Client: The target is an Ig-like domain-containing protein from jawed vertebrates: MFLWVWVLQVCEGSNGSSFTLQPEDRVVVAGHPVTLSCAVAGYHGIVLWTKDGLGLGVEKQLPGFPRYSIVGDHAAGEYSLRIEKAELIDDAVYECQATHVALRSQPARLTVLSKSCILYMQL

The starting design is an 85-residue minibinder: DSEERNQILLNMKDGQAVILNFTHEGEEIEIYAHRIGDNVVILLPNESQVTLSVEEFRRRLLAGDASPKYGLKQLLIRLYKKSQQ

A model of the two together, with the target as the first chain:
């Protein structure tokens, strides 16, 4: 009984793909770049990033989002989202999806800080 | 004045952010700190982030700049150096 359960669990985990990196909540100052991590071991399919549930596109270049790009070594399964010069409109919840293996990352909140609301403190 | 600075930092409200500036070994370093709830998120120049509880942030601030193990500035120096690796 116990040995049989262990064998079944190993076989169920042999579909070949899982996240090696998932996006995590991030804070960025407006005007600075930020990267949301996503990597899927052994995966060479399509990766879709969503912003507040809306798909950004599936290619390295995202035509509707000139400040956004998919970066990393795609042959190694890296599909991170890079946002250049963050703006307040980038403040959103993001997910990374490996569509061919039905994997969805945890959601990650990007918080964008306005420079005008930050106190300067000399230590 | 370090007492005035400390009072401002001790009383950071939820959602507030500060730039913590200091010089170490001739380099001027800027570290952002952002309070979210009961936590303070430290933003490092290489896009690394470290989260402290508000209690730990306050404890390290009150330990003073001369405390090599517990001081806030000394912690920030260690985090900055680690982020350069």
């Amino acid at each position: 009984m116990f040995l049989w359960v262990w064998v079944l669990q190993v076989c169920e985990g042999s579909n070949g793909s899982s996240f090696t990196l998932q996006p995590e909540d991030r804070v960025v100052v407006a005007g600075h770049p930020v990267t949301l991590s996503c990597a899927v071991a052994g995966y060479h399919g399509i990766v879709l990033w969503t912003k507040d549930g809306l798909g950004l596109g599936v290619e390295k270049q995202l035509p509707g989002f000139p400040r956004y790009s998919i970066v990393g070594d795609h042959a190694a399964g890296e599909y991170s989202l890079r946002i250049e010069k963050a703006e307040l409109i980038d403040d959103a919840v993001y997910e990374c999806q490996a569509t061919h293996v039905a994997l969805r990352s945890q959601p990650a909140r990007l918080t964008v800080l306005s420079k005008s609301c930050i106190l300067y403190m000399q230590l | 004045d370090s007492e005035e600075r400390n009072q401002i930092l001790l009383n950071m409200k939820d959602g507030q952010a500060v730039i913590l500036n200091f010089t170490h070994e001739g380099e001027e370093i800027e570290i952002y700190a952002h309070r979210i709830g009961d936590n303070v998120v430290i933003l490092l120049p290489n896009e690394s982030q470290v989260t402290l509880s508000v209690e730990e942030f306050r404890r390290r601030l009150l330990a003073g700049d001369a405390s090599p193990k517990y001081g806030l500035k000394q912690l920030l120096i260690r985090l900055y150096k680690k982020s350069q690796q």

Where do they meet?

Consultant: The binder's first strand pairs with the target's C-terminal stretch, Ile118 to Leu123. Its other strands cover a patch around target Val27 and reach Arg26 and Arg82. All structures and binding effects here are computed, not measured.

Client: Does the L20E variant bind the target more tightly than the starting design?

Consultant: No, predicted binding is weaker. Binder Leu20, in the first strand, rests against target Leu123. Glutamate yields no reliable pose, plausibly because a charge suits that greasy neighbour poorly. Leucine stays.

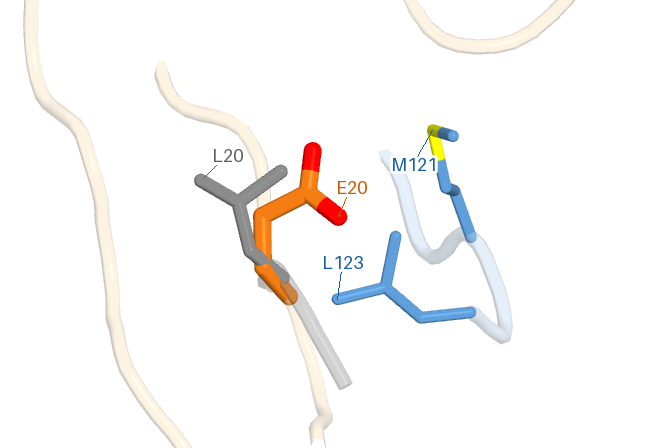
L20E is shown with the old side chain gray, the new one orange, and target Met121 and Leu123 blue. Throughout, dashed lines are the polar contacts of just the one model drawn; the text goes by what most predictions agree on, which may be fewer bonds.

Client: Does E47I show enhanced affinity over the starting design?

Consultant: No, predicted affinity is diminished, so it is dropped. Binder Glu47, in the fourth strand, forms a salt bridge with target Arg82, touches Val34, and hydrogen-bonds to Arg26 and the Thr35 backbone. Isoleucine leaves the complex uncertain, suggesting that this spot prefers a polar side chain.

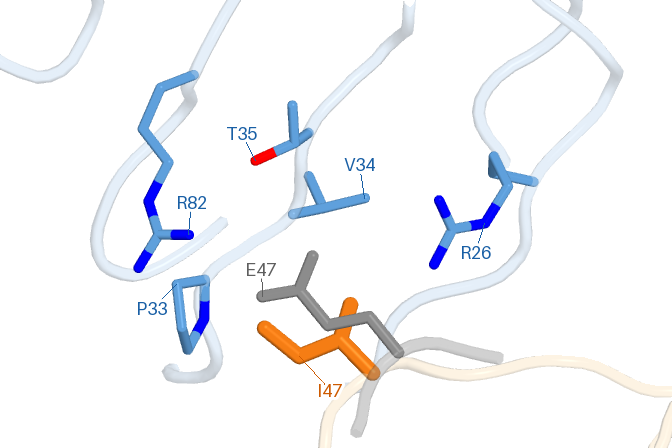
E47I is shown with target Arg26, Val34, Thr35 and Arg82.

Client: Can you tell me whether N21V damages the interface?

Consultant: No, it is predicted to benefit binding. Binder Asn21, in the first strand, makes side-chain hydrogen bonds to target Tyr120 and Gln122. Valine gives those up but still touches both and keeps the backbone pairing, while binder Leu20 gains target Met121 and binder Val41 gains target Val27. Valine's preference for strands may steady the pairing. This becomes the best design so far.

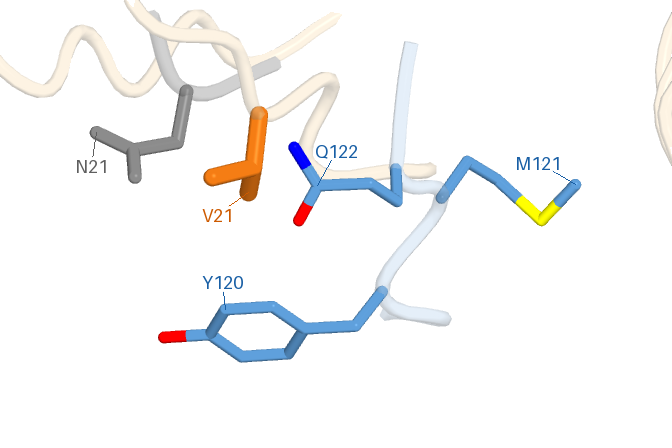
N21V is shown with target Tyr120, Met121 and Gln122.

Client: Evaluate H34W against the best design so far.

Consultant: It is expected to underperform by a wide margin and is discarded. Binder His34, in the second strand, lies against target Val27 and Leu113. No dependable pose emerges with tryptophan, which may be too bulky there.

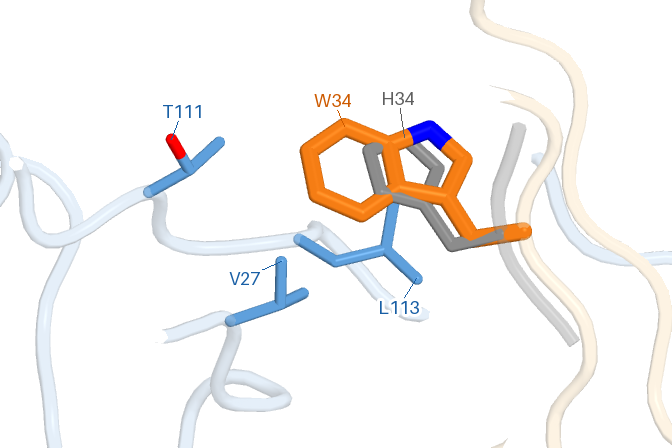
H34W is shown with target Val27, Thr111 and Leu113.

Client: Does H34L+E47Q bind more tightly than the best design so far?

Consultant: No, about as tightly in the predictions, so neither edit is kept. Leucine retains histidine's partners and adds target Thr111. Glutamine loses the bridge to target Arg82 and the Val34 and Thr35 contacts, but keeps the backbone bond to Arg26 and meets His32. The bridge seems dispensable here, although the edits could offset each other.

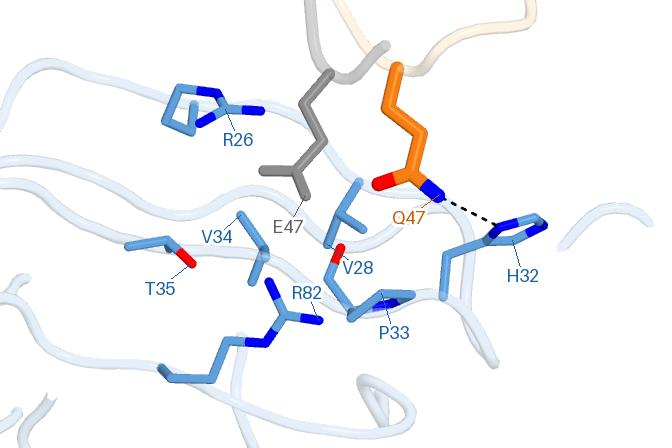
E47Q is shown with target Arg26, His32, Thr35 and Arg82.

Client: Briefly: V21W+E47D+L76V and binding?

Consultant: Predicted binding is severely impaired, and all are dropped. Tryptophan adds bulk beside target Tyr120, aspartate shortens the reach toward Arg82, and valine trims a third-helix residue that grazes target Leu123. Without a trustworthy pose or separate variants, the blame cannot be divided.

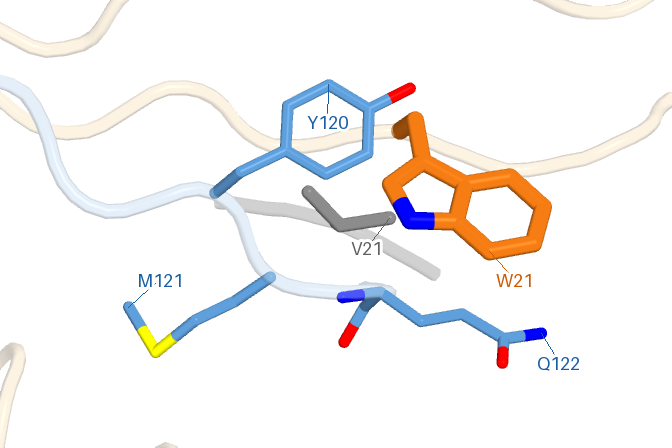
V21W is shown with target Tyr120, Met121 and Gln122.

Client: Does L9F+L43E+E47G hold the target more tightly than the best design so far?

Consultant: No, modelled binding is far weaker, so nothing carries forward. Binder Leu9 normally touches target Met121, and binder Leu43 covers target Val27. The variant has no convincing pose. Crowding from phenylalanine, a charge against Val27, or glycine's flexibility and missing side chain could each contribute.

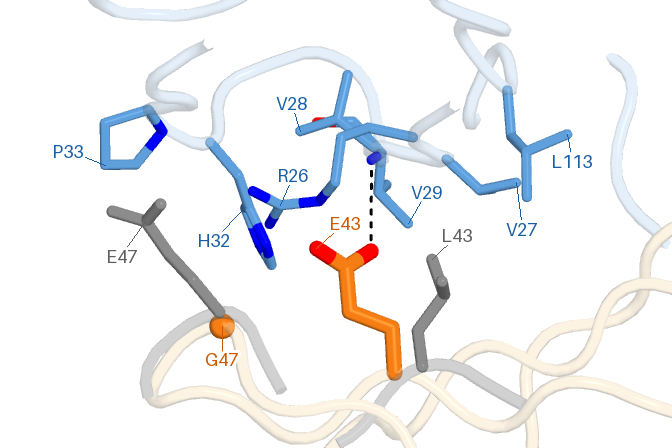
E47G and L43E are shown with target Arg26, Val27, His32 and Leu113.

Client: Does R5K+L9I+V21D show enhanced affinity?

Consultant: No, computed affinity is diminished, and the variant is set aside. Binder Arg5 and Leu9 lean from the first helix onto target Met121, and their replacements cannot be placed reliably. Aspartate, a poor strand former, may also unsettle the pairing, but its effect is not isolated.

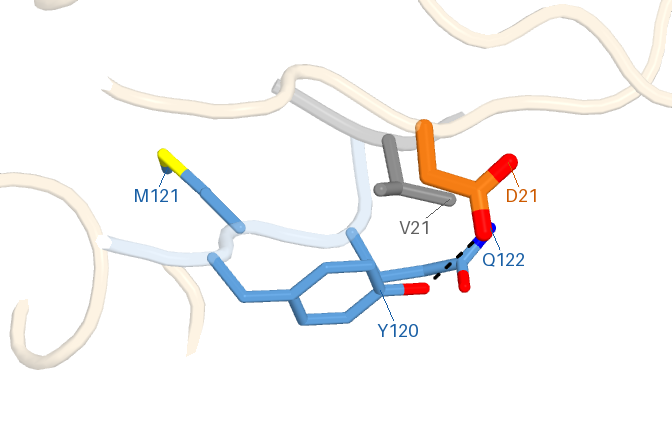
V21D is shown with target Tyr120, Met121 and Gln122.

Client: Can you tell me whether I19K+N39D damages the interface?

Consultant: No, it is predicted to benefit binding greatly, and both edits are kept. Binder Ile19 touches target Ile118 and Tyr120. Lysine lets go of Ile118 but preserves the backbone pairing and lies along Tyr120, perhaps using its long hydrocarbon stem while its charge stays exposed. Binder position 39, in the third strand, has no lasting contact either way. The contacts don't explain so large a gain.

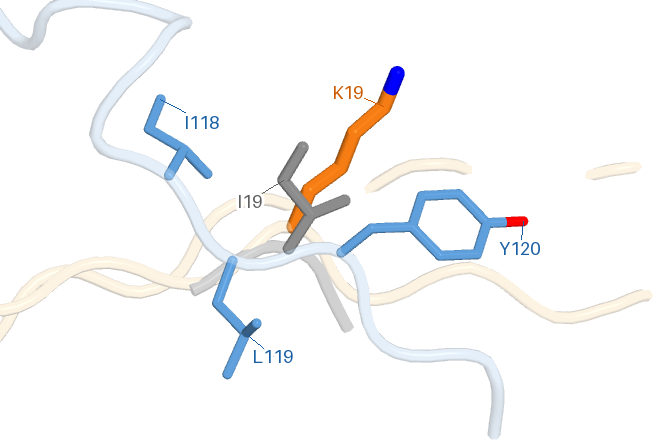
I19K is shown with target Ile118, Leu119 and Tyr120.

Client: Evaluate L20E+L76A against the best design so far.

Consultant: It is expected to underperform badly and is not kept. Binder Leu20 contacts target Met121 and Leu123, whereas glutamate holds neither, and alanine loses a faint touch on Leu123. Binder Val21 also loses its Tyr120 contact and part of its backbone pairing with the target. As with L20E alone, charge seems unwelcome here.

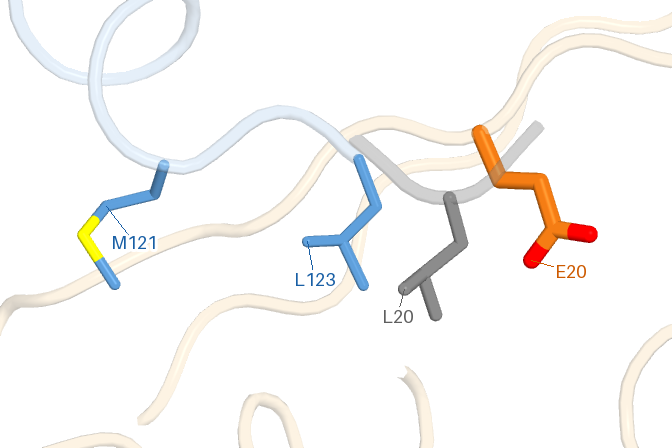
L20E is shown with target Met121 and Leu123.

Client: Does L62E bind more tightly than the best design so far?

Consultant: No, about as tightly by prediction, so leucine stays. Neither side chain engages the target steadily from this second-helix position.

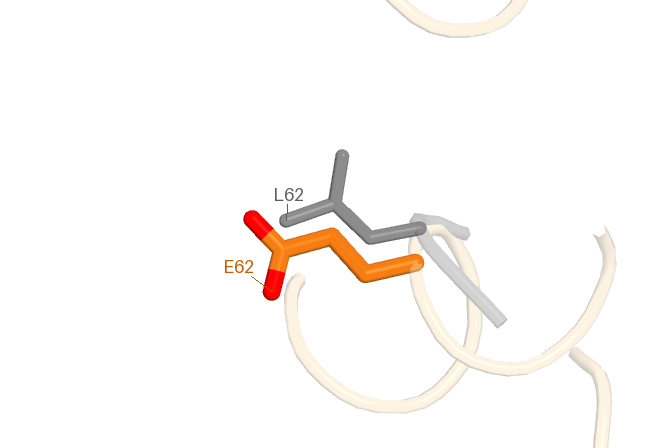
L62E is shown with no target residue close enough to draw.

Client: Briefly: R5E+F57Y+S67A and binding?

Consultant: It improves predicted binding, and all are carried forward. Binder Arg5 touches target Met121 and Leu123 and bonds to the Gln122 backbone, while glutamate keeps only Leu123. Binder positions 57, in the second helix, and 67, in a loop, make no stable contact before or after. The contacts leave the gain unexplained.

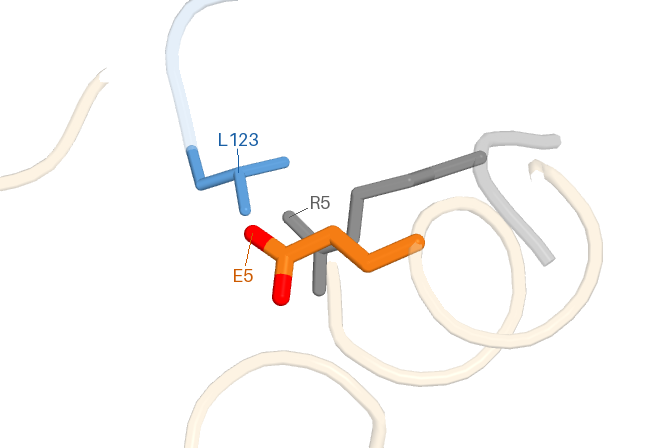
R5E is shown with target Leu123, the old binder laid onto the new pose.

Client: Does D1S+N46D bind the target more tightly than the best design so far?

Consultant: No, predicted binding is weaker, so the pair is not adopted. Both are loop positions without persistent target contacts, before or after. Binder Glu5 shifts from target Leu123 to Met121, which binder Leu9 also regains, but that offers no clear cause.

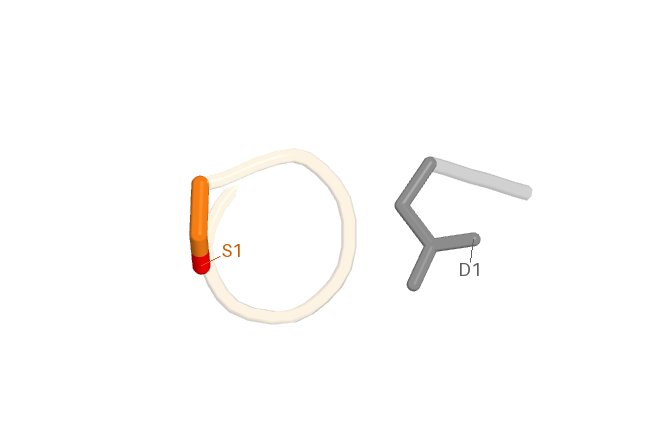
D1S is shown with the old binder laid onto the new pose and no target residue close enough to draw.

Client: Does A17G+L76M show enhanced affinity?

Consultant: No, computed affinity is sharply diminished, and both are dropped. Binder Ala17, in the first strand, pairs with the backbone of target Leu119. Glycine keeps that bond and adds Cys117, but methionine loses the glancing contact with target Leu123, and binder His34 comes off target Val27. Glycine may loosen the strand, or methionine may disturb the third helix.

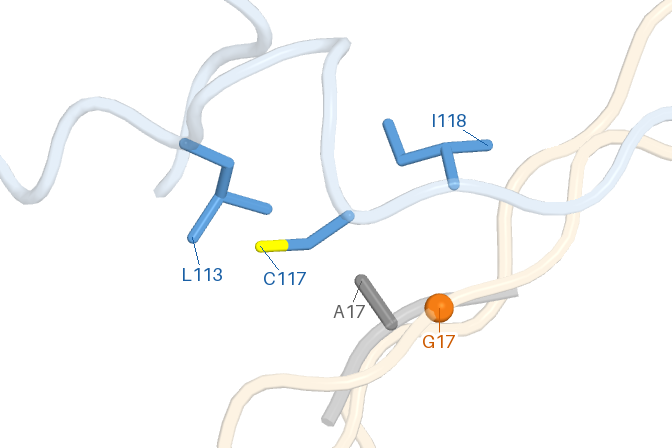
A17G is shown with target Leu113, Cys117 and Ile118.

Client: Can you tell me whether A17T+E47R+K73Y damages the interface?

Consultant: Yes, predicted binding suffers heavily, so none is kept. Threonine adds contacts with target Leu113 and Ile118, while tyrosine, in the third helix, loses a light touch on Leu123. Arginine meets target His32 but forfeits the Arg82 salt bridge. A positive charge near target Arg26 and Arg82 is a plausible, unproven culprit.

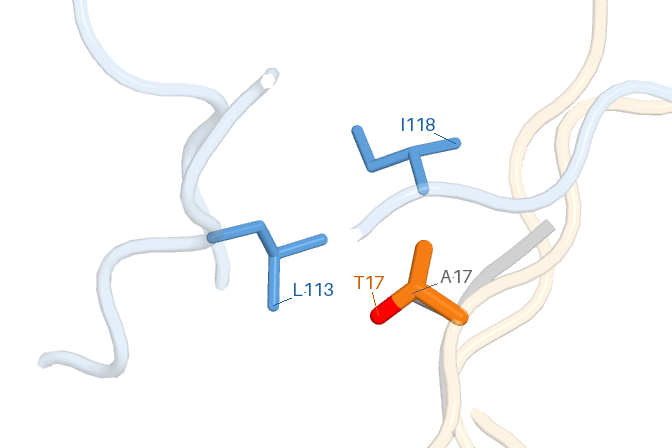
A17T is shown with target Leu113 and Ile118.

Client: Evaluate N46D+K82E against the best design so far.

Consultant: It is expected to outperform it, and both edits stay. Neither binder position, 46 in a loop or 82 in the third helix, holds the target before or after. Binder Glu5 and Leu9 settle onto target Met121, as with D1S+N46D, and binder Val18 regains target Leu119. Since both variants share N46D, the accompanying edit seems to matter, possibly through overall charge.

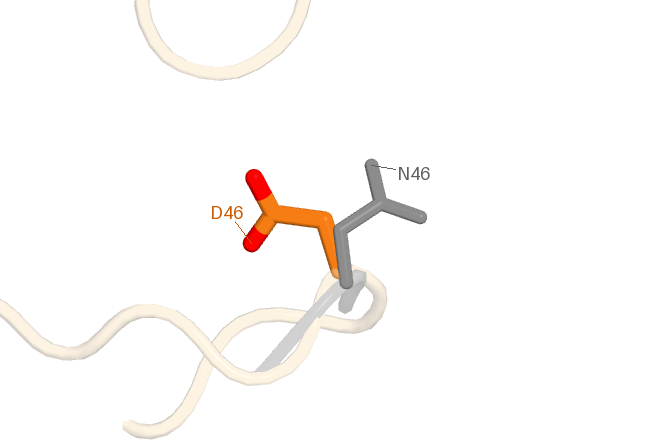
N46D is shown with no target residue close enough to draw.

Client: Does K19R+E47L bind more tightly than the best design so far?

Consultant: No, far less tightly in the predictions, so it is discarded. Arginine reproduces the contacts of binder Lys19. Leucine keeps the backbone bond to target Arg26 but cannot bridge to Arg82. That fits a polar preference at binder position 47, though K19R may share the blame.

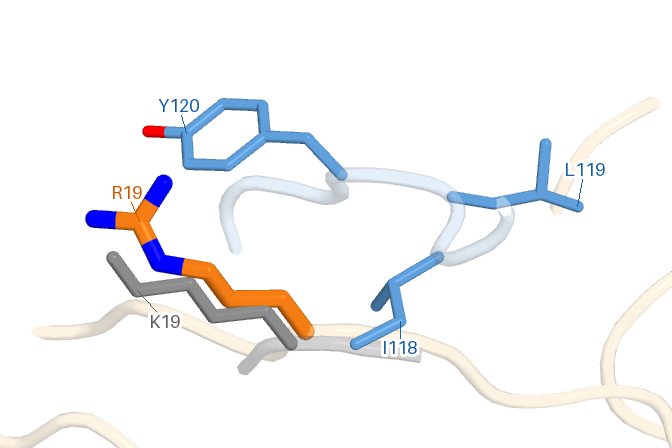
K19R is shown with target Ile118, Leu119 and Tyr120.

Client: Briefly: K19R+H34I and binding?

Consultant: It impairs predicted binding and is dropped. Arginine again keeps lysine's contacts, while isoleucine retains target Leu113 but loses Val27. Leucine at binder position 34 reaches both, so shape may matter, but neither edit is tested alone.

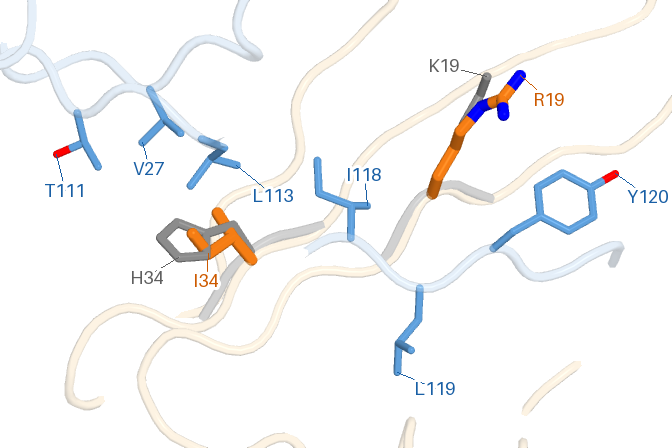
K19R and H34I are shown with target Val27, Leu113, Ile118 and Tyr120.

Client: Which design is best overall?

Consultant: The one carrying R5E+I19K+N21V+N39D+N46D+F57Y+S67A+K82E, which has a confidently modelled interface and is predicted to bind far better than the start: DSEEENQILLNMKDGQAVKLVFTHEGEEIEIYAHRIGDDVVILLPDESQVTLSVEEYRRRLLAGDAAPKYGLKQLLIRLYKESQQ

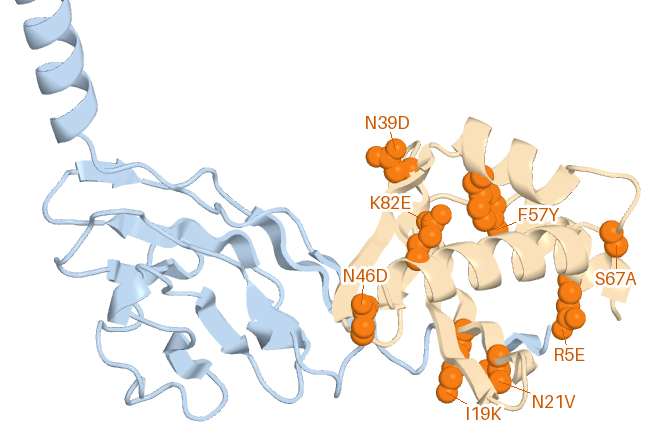
The whole final complex is shown with the target pale blue, the binder pale orange, and side chains that differ from the start as orange spheres.

Client: What does this target want from a binder?

Consultant: The predictions favor a strand, binder positions 17 to 21, paired with the backbone of target Leu119, Met121 and Leu123. On the binder, that means hydrophobic Leu20, strand-friendly Val21 and, at least alongside Asp39, Lys19 lying against target Tyr120. Binder Ile8, Leu9, Val18, Phe22 and Leu72 supply a nonpolar surface around that stretch.

On the neighbouring patch, they favor medium-sized His34 and nonpolar Val41 and Leu43 on the binder covering target Val27, with binder Tyr32 against target Val29 and Ile118. Polar binder residues finish the edge: Gln49 bonds to target Arg26 and the nearby backbone, and binder Glu47 faces target Arg82, though glutamine is tolerated alongside H34L.

They disfavor glutamate at binder position 20, tryptophan at 34 and a hydrophobic residue at 47. With less certainty, because the edits come in groups, they also disfavor glycine in the contacting strands, acids at 21 or 43, and arginine at 19 or 47.